Researcher: The target is a Streptomyces alpha-L-rhamnosidase C-terminal domain-containing protein.

Target sequence: DWMFQNIGGLSAVEPGYKRSRIAPVPGGDLTRGSGSLHTVHGLLSSRWTDRDGVFTLKVTVPVNTVAEVHVPADTRRAVTEGGRPADKAKGVRFLRMEHGAAVFQVGSGTYDFAAGPDSH

Starting minibinder: NNSSSGPLTLTFIMEQDIGGESFEIEVSLVAEKADGKKKKISVKKVEKALSSHEEMALSYLGDSPKLEKKIKKAFKKLKAQALETVKAFNQ

The predicted pose of the binder on its target:
């Protein structure tokens, strides 16, 4: 099964665009996790914490890359980025709710997602 | 032995040279002890967490069958190492 993307949306972007799916799986006894891929085009990474009912996720996306970021949350309204509602955050576009996560599309940059009752 | 009463940090680092590009793959997971008796770390949760990082890498590297095969092979080894480490810790 291919990584599913909205082909209509991505087919309109410039050739050579990279895509990534960032979908951390927290829970149980796992309270922190991270993963990175260091490339010649930059760092692709995620770093999450899951503590005291608050989930955080720092994401770095290299240039010429669009990422689908899955933030564990019960609703889209529970998610912030950079301290503001994620669906109003610059460069962050809500796509859908899927399997207990809010899914956002982001371009290159660094993003600070949080989900929880009142993460700040 | 009681040496495992603190947090367990699992760190896996591997380097891949794929298609003339060098990729450093680093994964780190932290399990924190619960109150009372030591809790066993879920092997299934560790495997799922590693698989999410694998998907991040595979989705980024595109549709090259050669690159896909190399990344899957690297993560198979990483998961096997993680499984052994977690099982040893749980004993």
């Amino acid at each position: 099964d291919w990584m599913f993307q909205n082909i209509g949306g991505l087919s309109a972007v410039e050739p050579g665009y990279k895509r990534s799916r960032i979908a951390p799986v927290p829970g149980g006894d796992l309270t922190r996790g991270s993963g990175s891929l260091h490339t010649v085009h930059g760092l692709l990474s995620s770093r999450w914490t899951d503590r005291d009912g608050v989930f955080t996720l720092k994401v770095t996306v290299p240039v010429n890359t669009v990422a689908e970021v899955h933030v564990p949350a019960d609703t889209r309204r529970a998610v912030t980025e950079g301290g503001r509602p994620a669906d109003k955050a610059k460069g962050v576009r809500f796509l859908r709710m899927e399997h207990g996560a809010a899914v956002f599309q982001v371009g290159s940059g660094t993003y600070d997602f949080a989900a929880g009752p009142d993460s700040h | 032995n009681n040496s495992s009463s603190g947090p367990l940090t699992l760190t896996f680092i591997m380097e891949q040279d794929i298609g003339g590009e060098s990729f450093e793959i680093e994964v780190s997971l932290v399990a924190e002890k619960a109150d009372g008796k030591k809790k066993k770390i879920s092997v299934k949760k560790v495997e799922k967490a590693l698989s999410s990082h694998e998907e991040m890498a595979l989705s980024y590297l595109g549709d090259s069958p050669k690159l896909e095969k190399k990344i899957k092979k690297a993560f198979k080894k990483l998961k096997a190492q993680a499984l052994e480490t977690v099982k040893a810790f749980n004993q």

Modeller: All structures and outcomes here are computed predictions, and real binding may differ.

Researcher: How does the S28P variant fare against the starting design?

Modeller: Far worse, by prediction. Binder S28, in strand 2, makes a backbone hydrogen bond with target S34, and the variant cannot be placed reliably. Proline lacks a backbone NH, so it probably disrupts strand pairing.

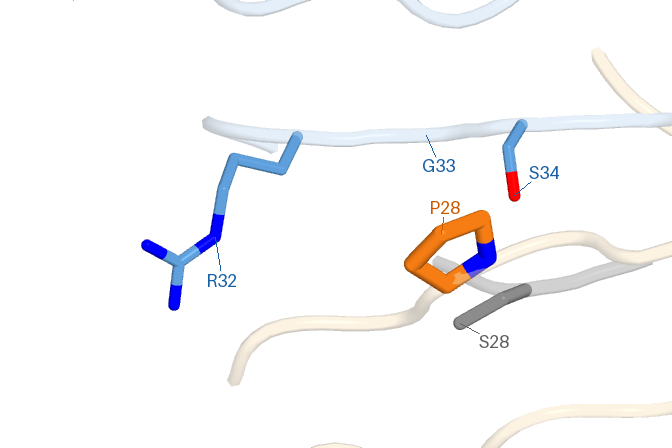
S28P overlaid on the earlier pose, with the old side chain gray, the new one orange and target R32, G33 and S34 blue. In every panel, a dashed line is a polar contact in that particular model; the text follows the consensus of the predictions, so the two can differ.

Researcher: True or false: E32K with K40D weakens predicted binding.

Modeller: True, greatly. Binder loop residue E32 hydrogen-bonds to target D29 and T31 and forms salt bridges with target R32 and R51, while binder K40 grazes D29. Reversing both charges leaves the docking uncertain, and either mutation could be responsible.

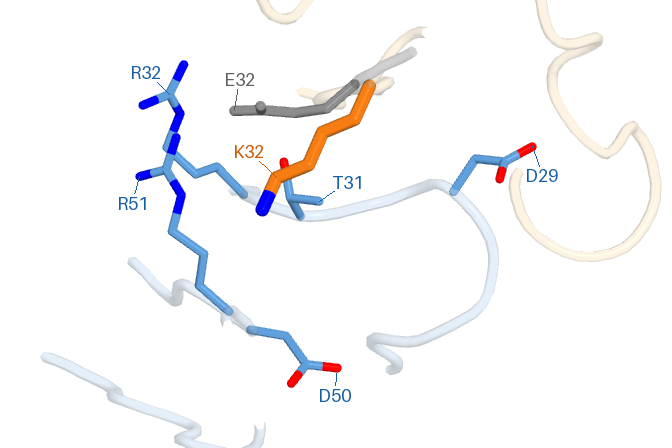
E32K overlaid on the earlier pose, near target D29, T31, R32 and R51.

Researcher: Does L29F make a better or a worse binder?

Modeller: A much worse one in the model. Binder L29, in strand 2, lightly contacts target R32, G33 and W48. The variant has no dependable placement, perhaps because the ring is too bulky there.

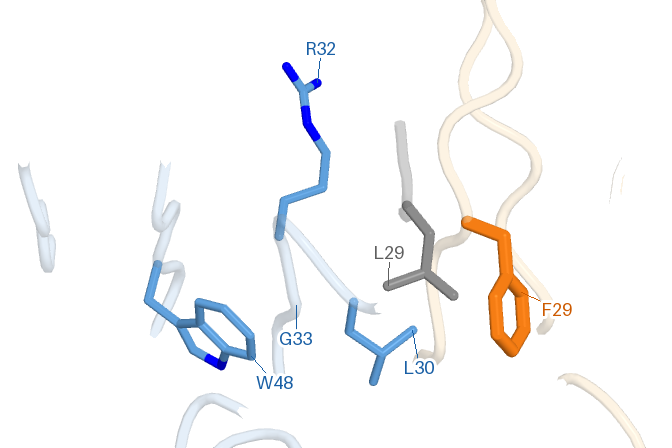
L29F beside target L30, R32, G33 and W48.

Researcher: Does E32I raise, lower or preserve binding?

Modeller: It sharply lowers predicted binding, leaving no clear docking. Isoleucine cannot form glutamate's salt bridges, and this loop position may prefer a long, polar side chain.

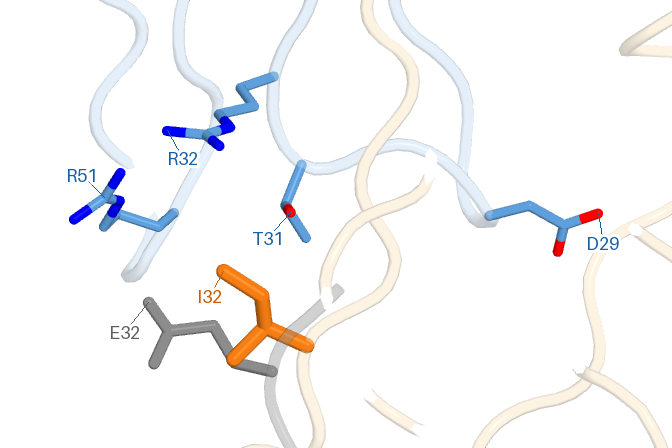
E32I beside target D29, T31, R32 and R51.

Researcher: With V30N, would the binder hold on more firmly?

Modeller: No, far less firmly, the model predicts. Binder V30 pairs its backbone with target T31 and R32 and rests against the latter. Asparagine suits strands less well, which may explain why the variant's placement is uncertain.

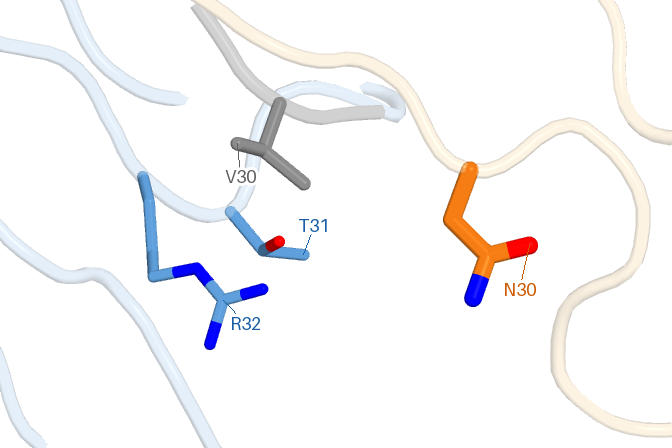
V30N overlaid on the earlier pose, near target T31 and R32.

Researcher: So if I introduce E26R and K48R, does binding go down?

Modeller: No, predicted binding goes up, making this the current lead. Binder position 26 keeps its backbone bond with target S36, and position 48, in helix 1, still brushes target V25. These unchanged contacts do not explain the gain.

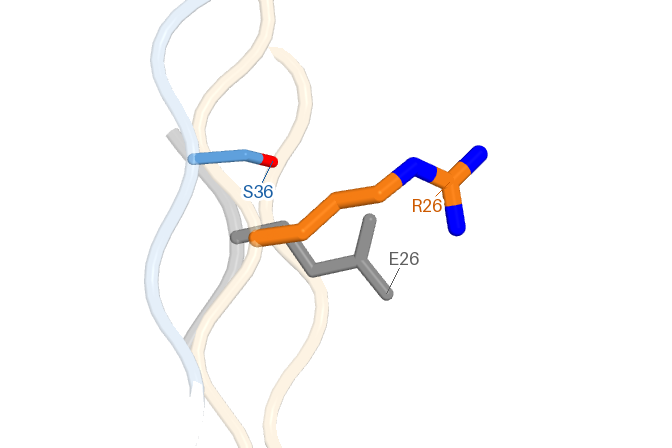
E26R beside target S36.

Researcher: How does K39L with E55D compare with the current lead?

Modeller: It is predicted to fare far worse, with no reliable docking. Binder loop residue K39 grazes target D29, and helix residue E55 forms a salt bridge with target R21. Losing lysine's charge or shortening the acid could each be costly.

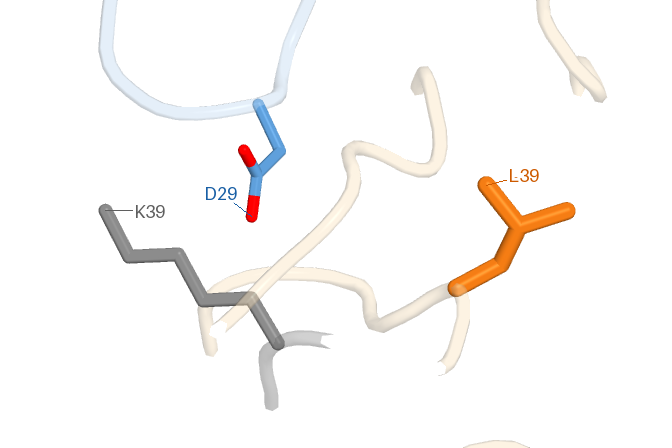
K39L overlaid on the earlier pose, near target D29.

Researcher: True or false: S22D with D63I weakens binding.

Modeller: True, it is modelled as weaker. Binder strand position 22 skims target H38, T39 and V40 either way, and loop position 63 gains a faint contact with target K18. The contacts offer no clear cause.

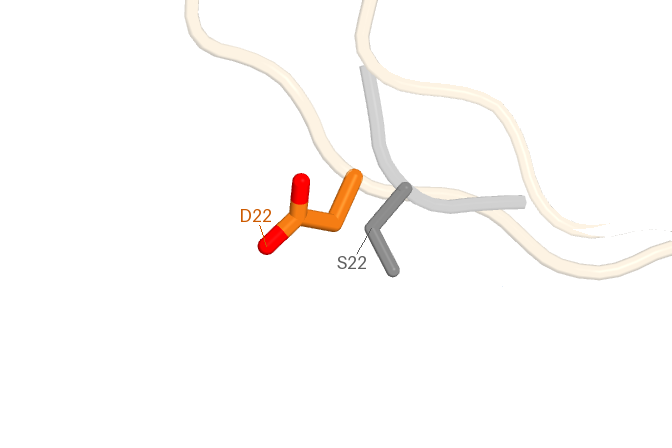
S22D, with no target residue close enough to draw.

Researcher: Is the binder better or worse with K39Y?

Modeller: Much worse by prediction, and its placement becomes doubtful. Binder K39 only grazes target D29, but both variants replacing it suffer, suggesting that its positive charge helps near that acid.

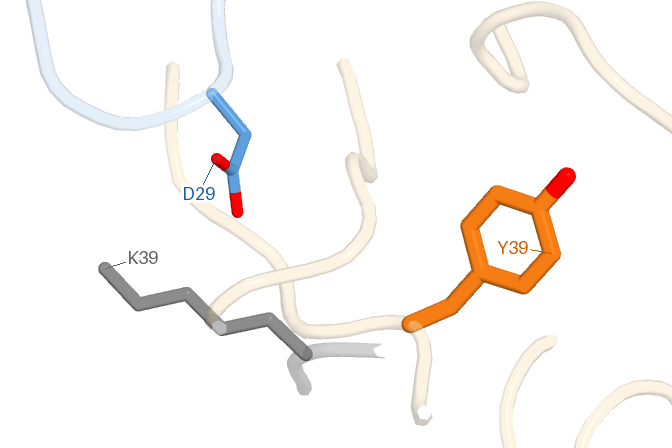
K39Y overlaid on the earlier pose, near target D29.

Researcher: Do E24L and L61F raise, lower or preserve binding?

Modeller: They lower predicted binding greatly. Binder strand position 24 keeps its backbone bond with target H38, and loop position 61 still meets target L37. Elsewhere, binder Y60 trades contact with target P62 for hydrogen bonds to T39 and H41, and binder K45 loses target P26 and L30. The helix may be shifting, through either mutation.

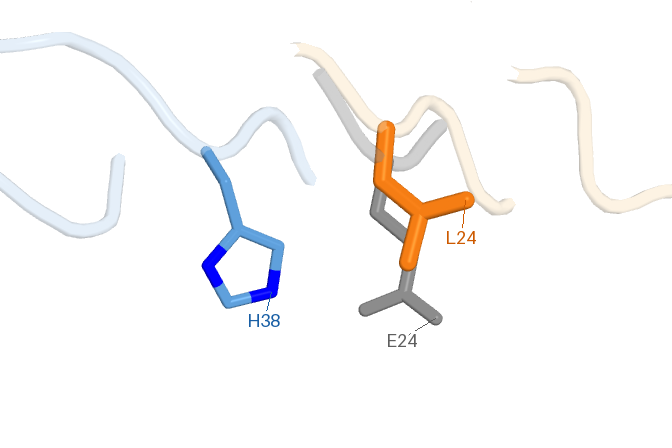
E24L beside target H38.

Researcher: Would V27N with S28H give a firmer hold?

Modeller: No, a far looser one is expected. Binder V27 lightly touches target S34 and G35, and binder S28 pairs with S34. The variant has no trustworthy docking, possibly because the middle of strand 2 is disturbed.

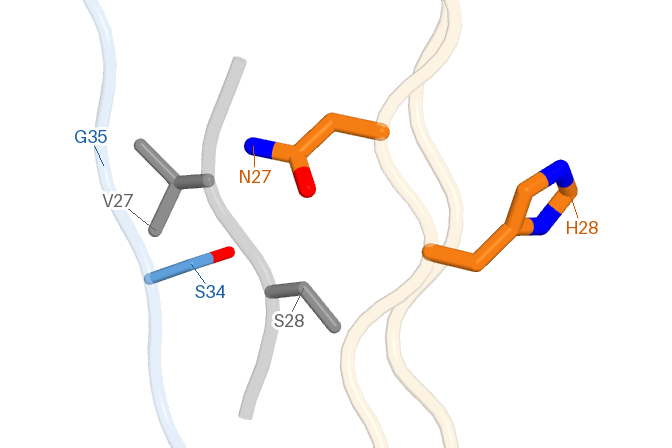
V27N and S28H overlaid on the earlier pose, near target S34 and G35.

Researcher: If I introduce H53F, does binding drop?

Modeller: No, predicted binding rises, and this becomes the current lead. Binder H53, in helix 1, lies against target S34 and G35, and phenylalanine extends that contact to G33. Glycines leave the backbone exposed, which plausibly suits a flat, nonpolar ring.

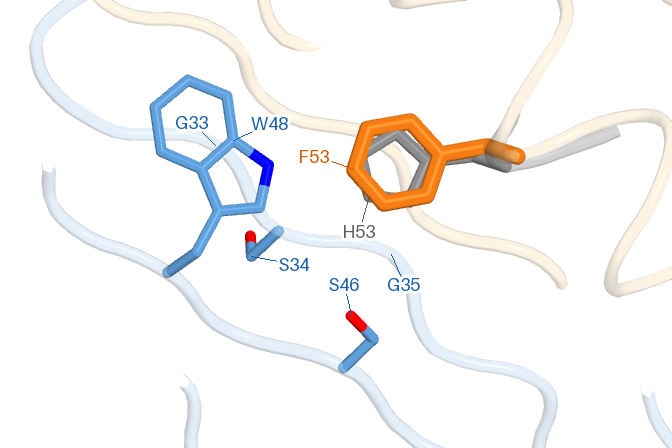
H53F beside target G33, S34, G35, S46 and W48.

Researcher: How does A31Q fare against the current lead?

Modeller: Worse, in the model. Binder A31, ending strand 2, touches target D29, and glutamine adds a hydrogen bond to that residue's backbone. Although neighbours also gain contacts, D29 loses its backbone bond with binder E32 and its salt bridge with binder K39. The larger side chain may displace the loop.

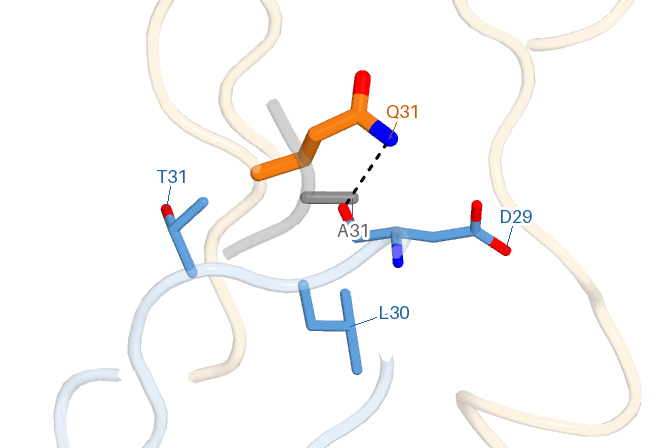
A31Q beside target D29, L30 and T31.

Researcher: True or false: E21W with E32K weakens binding.

Modeller: True, as predicted. Binder strand position 21 contacts target V40 either way. Binder K32 only skims target G28 and D29, losing glutamate's backbone bond with D29, contact with T31 and salt bridge with R51. That may be the cost, though neither mutation is isolated.

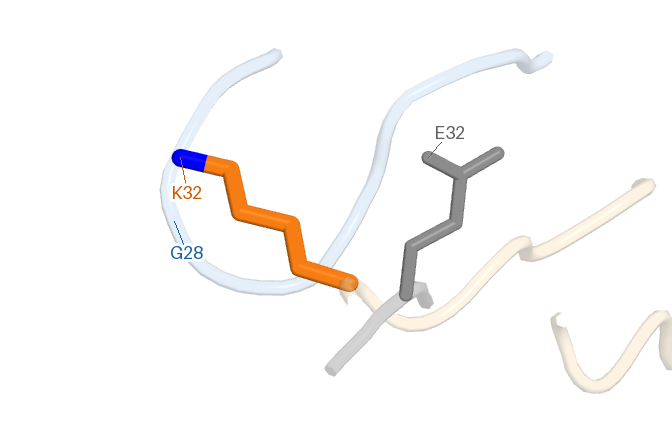
E32K near target G28, with the old binder overlaid on the new pose.

Researcher: Do E32R and A57F make a better or a worse binder?

Modeller: A better one by prediction, and it becomes the current lead. Binder R32 gives up the salt bridge with target R51 but keeps the backbone bond with target D29. In helix 1, A57 has no steady contact, whereas F57 covers target G35, S36 and L37. This packing may outweigh the losses, which include binder K39's salt bridge, but the credit belongs to the pair.

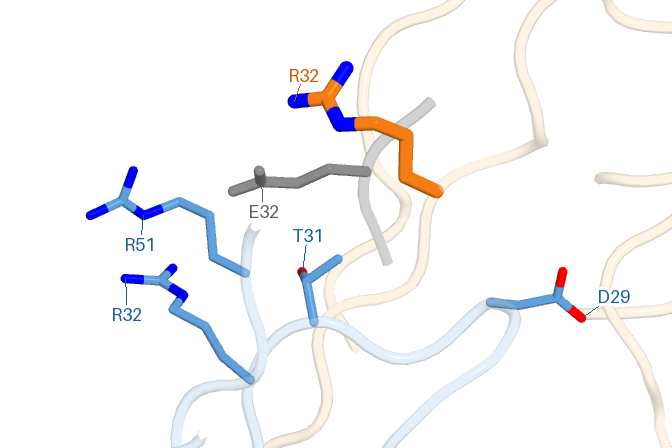
E32R beside target D29, T31, R32 and R51.

Researcher: Do S4A and S64N raise, lower or preserve binding?

Modeller: They roughly preserve predicted binding and are not kept. Neither binder loop position steadily contacts the target, before or after.

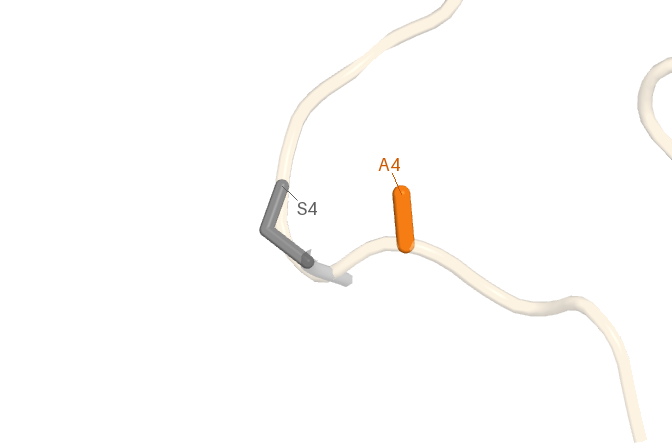
S4A, with no target residue close enough to draw.

Researcher: Would K45A hold the target more firmly?

Modeller: No, about as firmly in the model, so the current lead stays. Binder K45, in helix 1, touches target V25, G27 and L30 and hydrogen-bonds to the P26 backbone. Alanine merely brushes G27 and L30, but new contacts from binder S52 and Y60 may compensate.

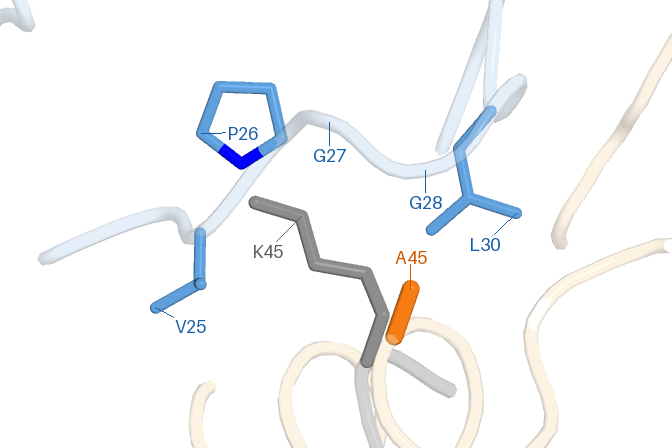
K45A beside target V25, P26, G27 and L30.

Researcher: So if I introduce Q16F, does binding go down?

Modeller: No, predicted binding holds steady, and the mutation is not kept. Binder position 16, in strand 1, makes no lasting target contact with either side chain.

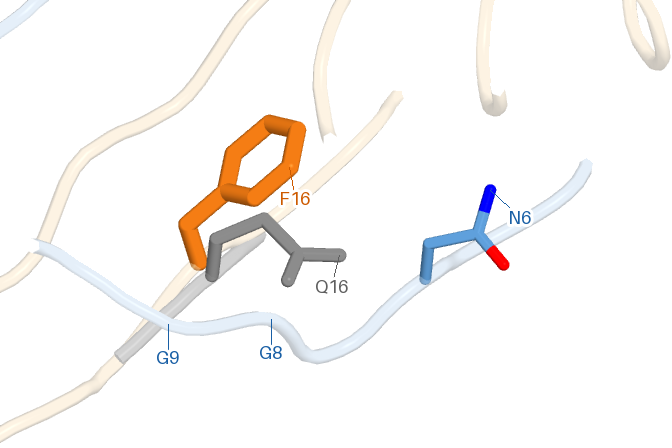
Q16F near target N6, G8 and G9, with the old binder overlaid on the new pose.

Researcher: Which design is best overall?

Modeller: The one carrying E26R, E32R, K48R, H53F and A57F, predicted to bind far better than the start.

Its sequence: NNSSSGPLTLTFIMEQDIGGESFEIRVSLVARKADGKKKKISVKKVERALSSFEEMFLSYLGDSPKLEKKIKKAFKKLKAQALETVKAFNQ

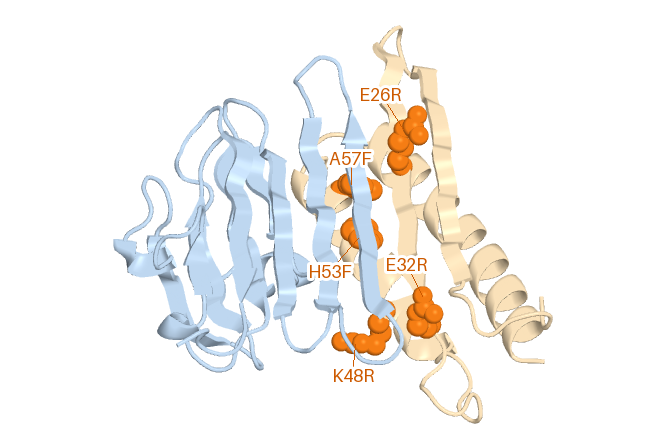
The final complex, with the target pale blue, the binder pale orange and the changed side chains as orange spheres.

Researcher: What does this target want from a binder?

Modeller: The predictions favor strand pairing, with binder positions 24, 26, 28, 30 and 32 bonding to the target backbone between D29 and H38. They favor keeping binder S28, L29, V30 and a small A31. Position 32 can carry glutamate or, at least alongside F57, arginine, and K39 seems best left positively charged.

Beside the strand, they favor aromatic rings at binder positions 53 and 57, covering target G33 to L37, though only F53's benefit is isolated. Binder M56 and Y60 supply large side chains around target L44, and binder E55 offers an acid to target R21. Binder K45 appears dispensable despite its contacts.

They disfavor proline or asparagine within the pairing strand, extra bulk at binder positions 29 and 31, isoleucine at 32 and tyrosine at 39. Lysine at 32 is also suspect, although it appears only alongside other mutations.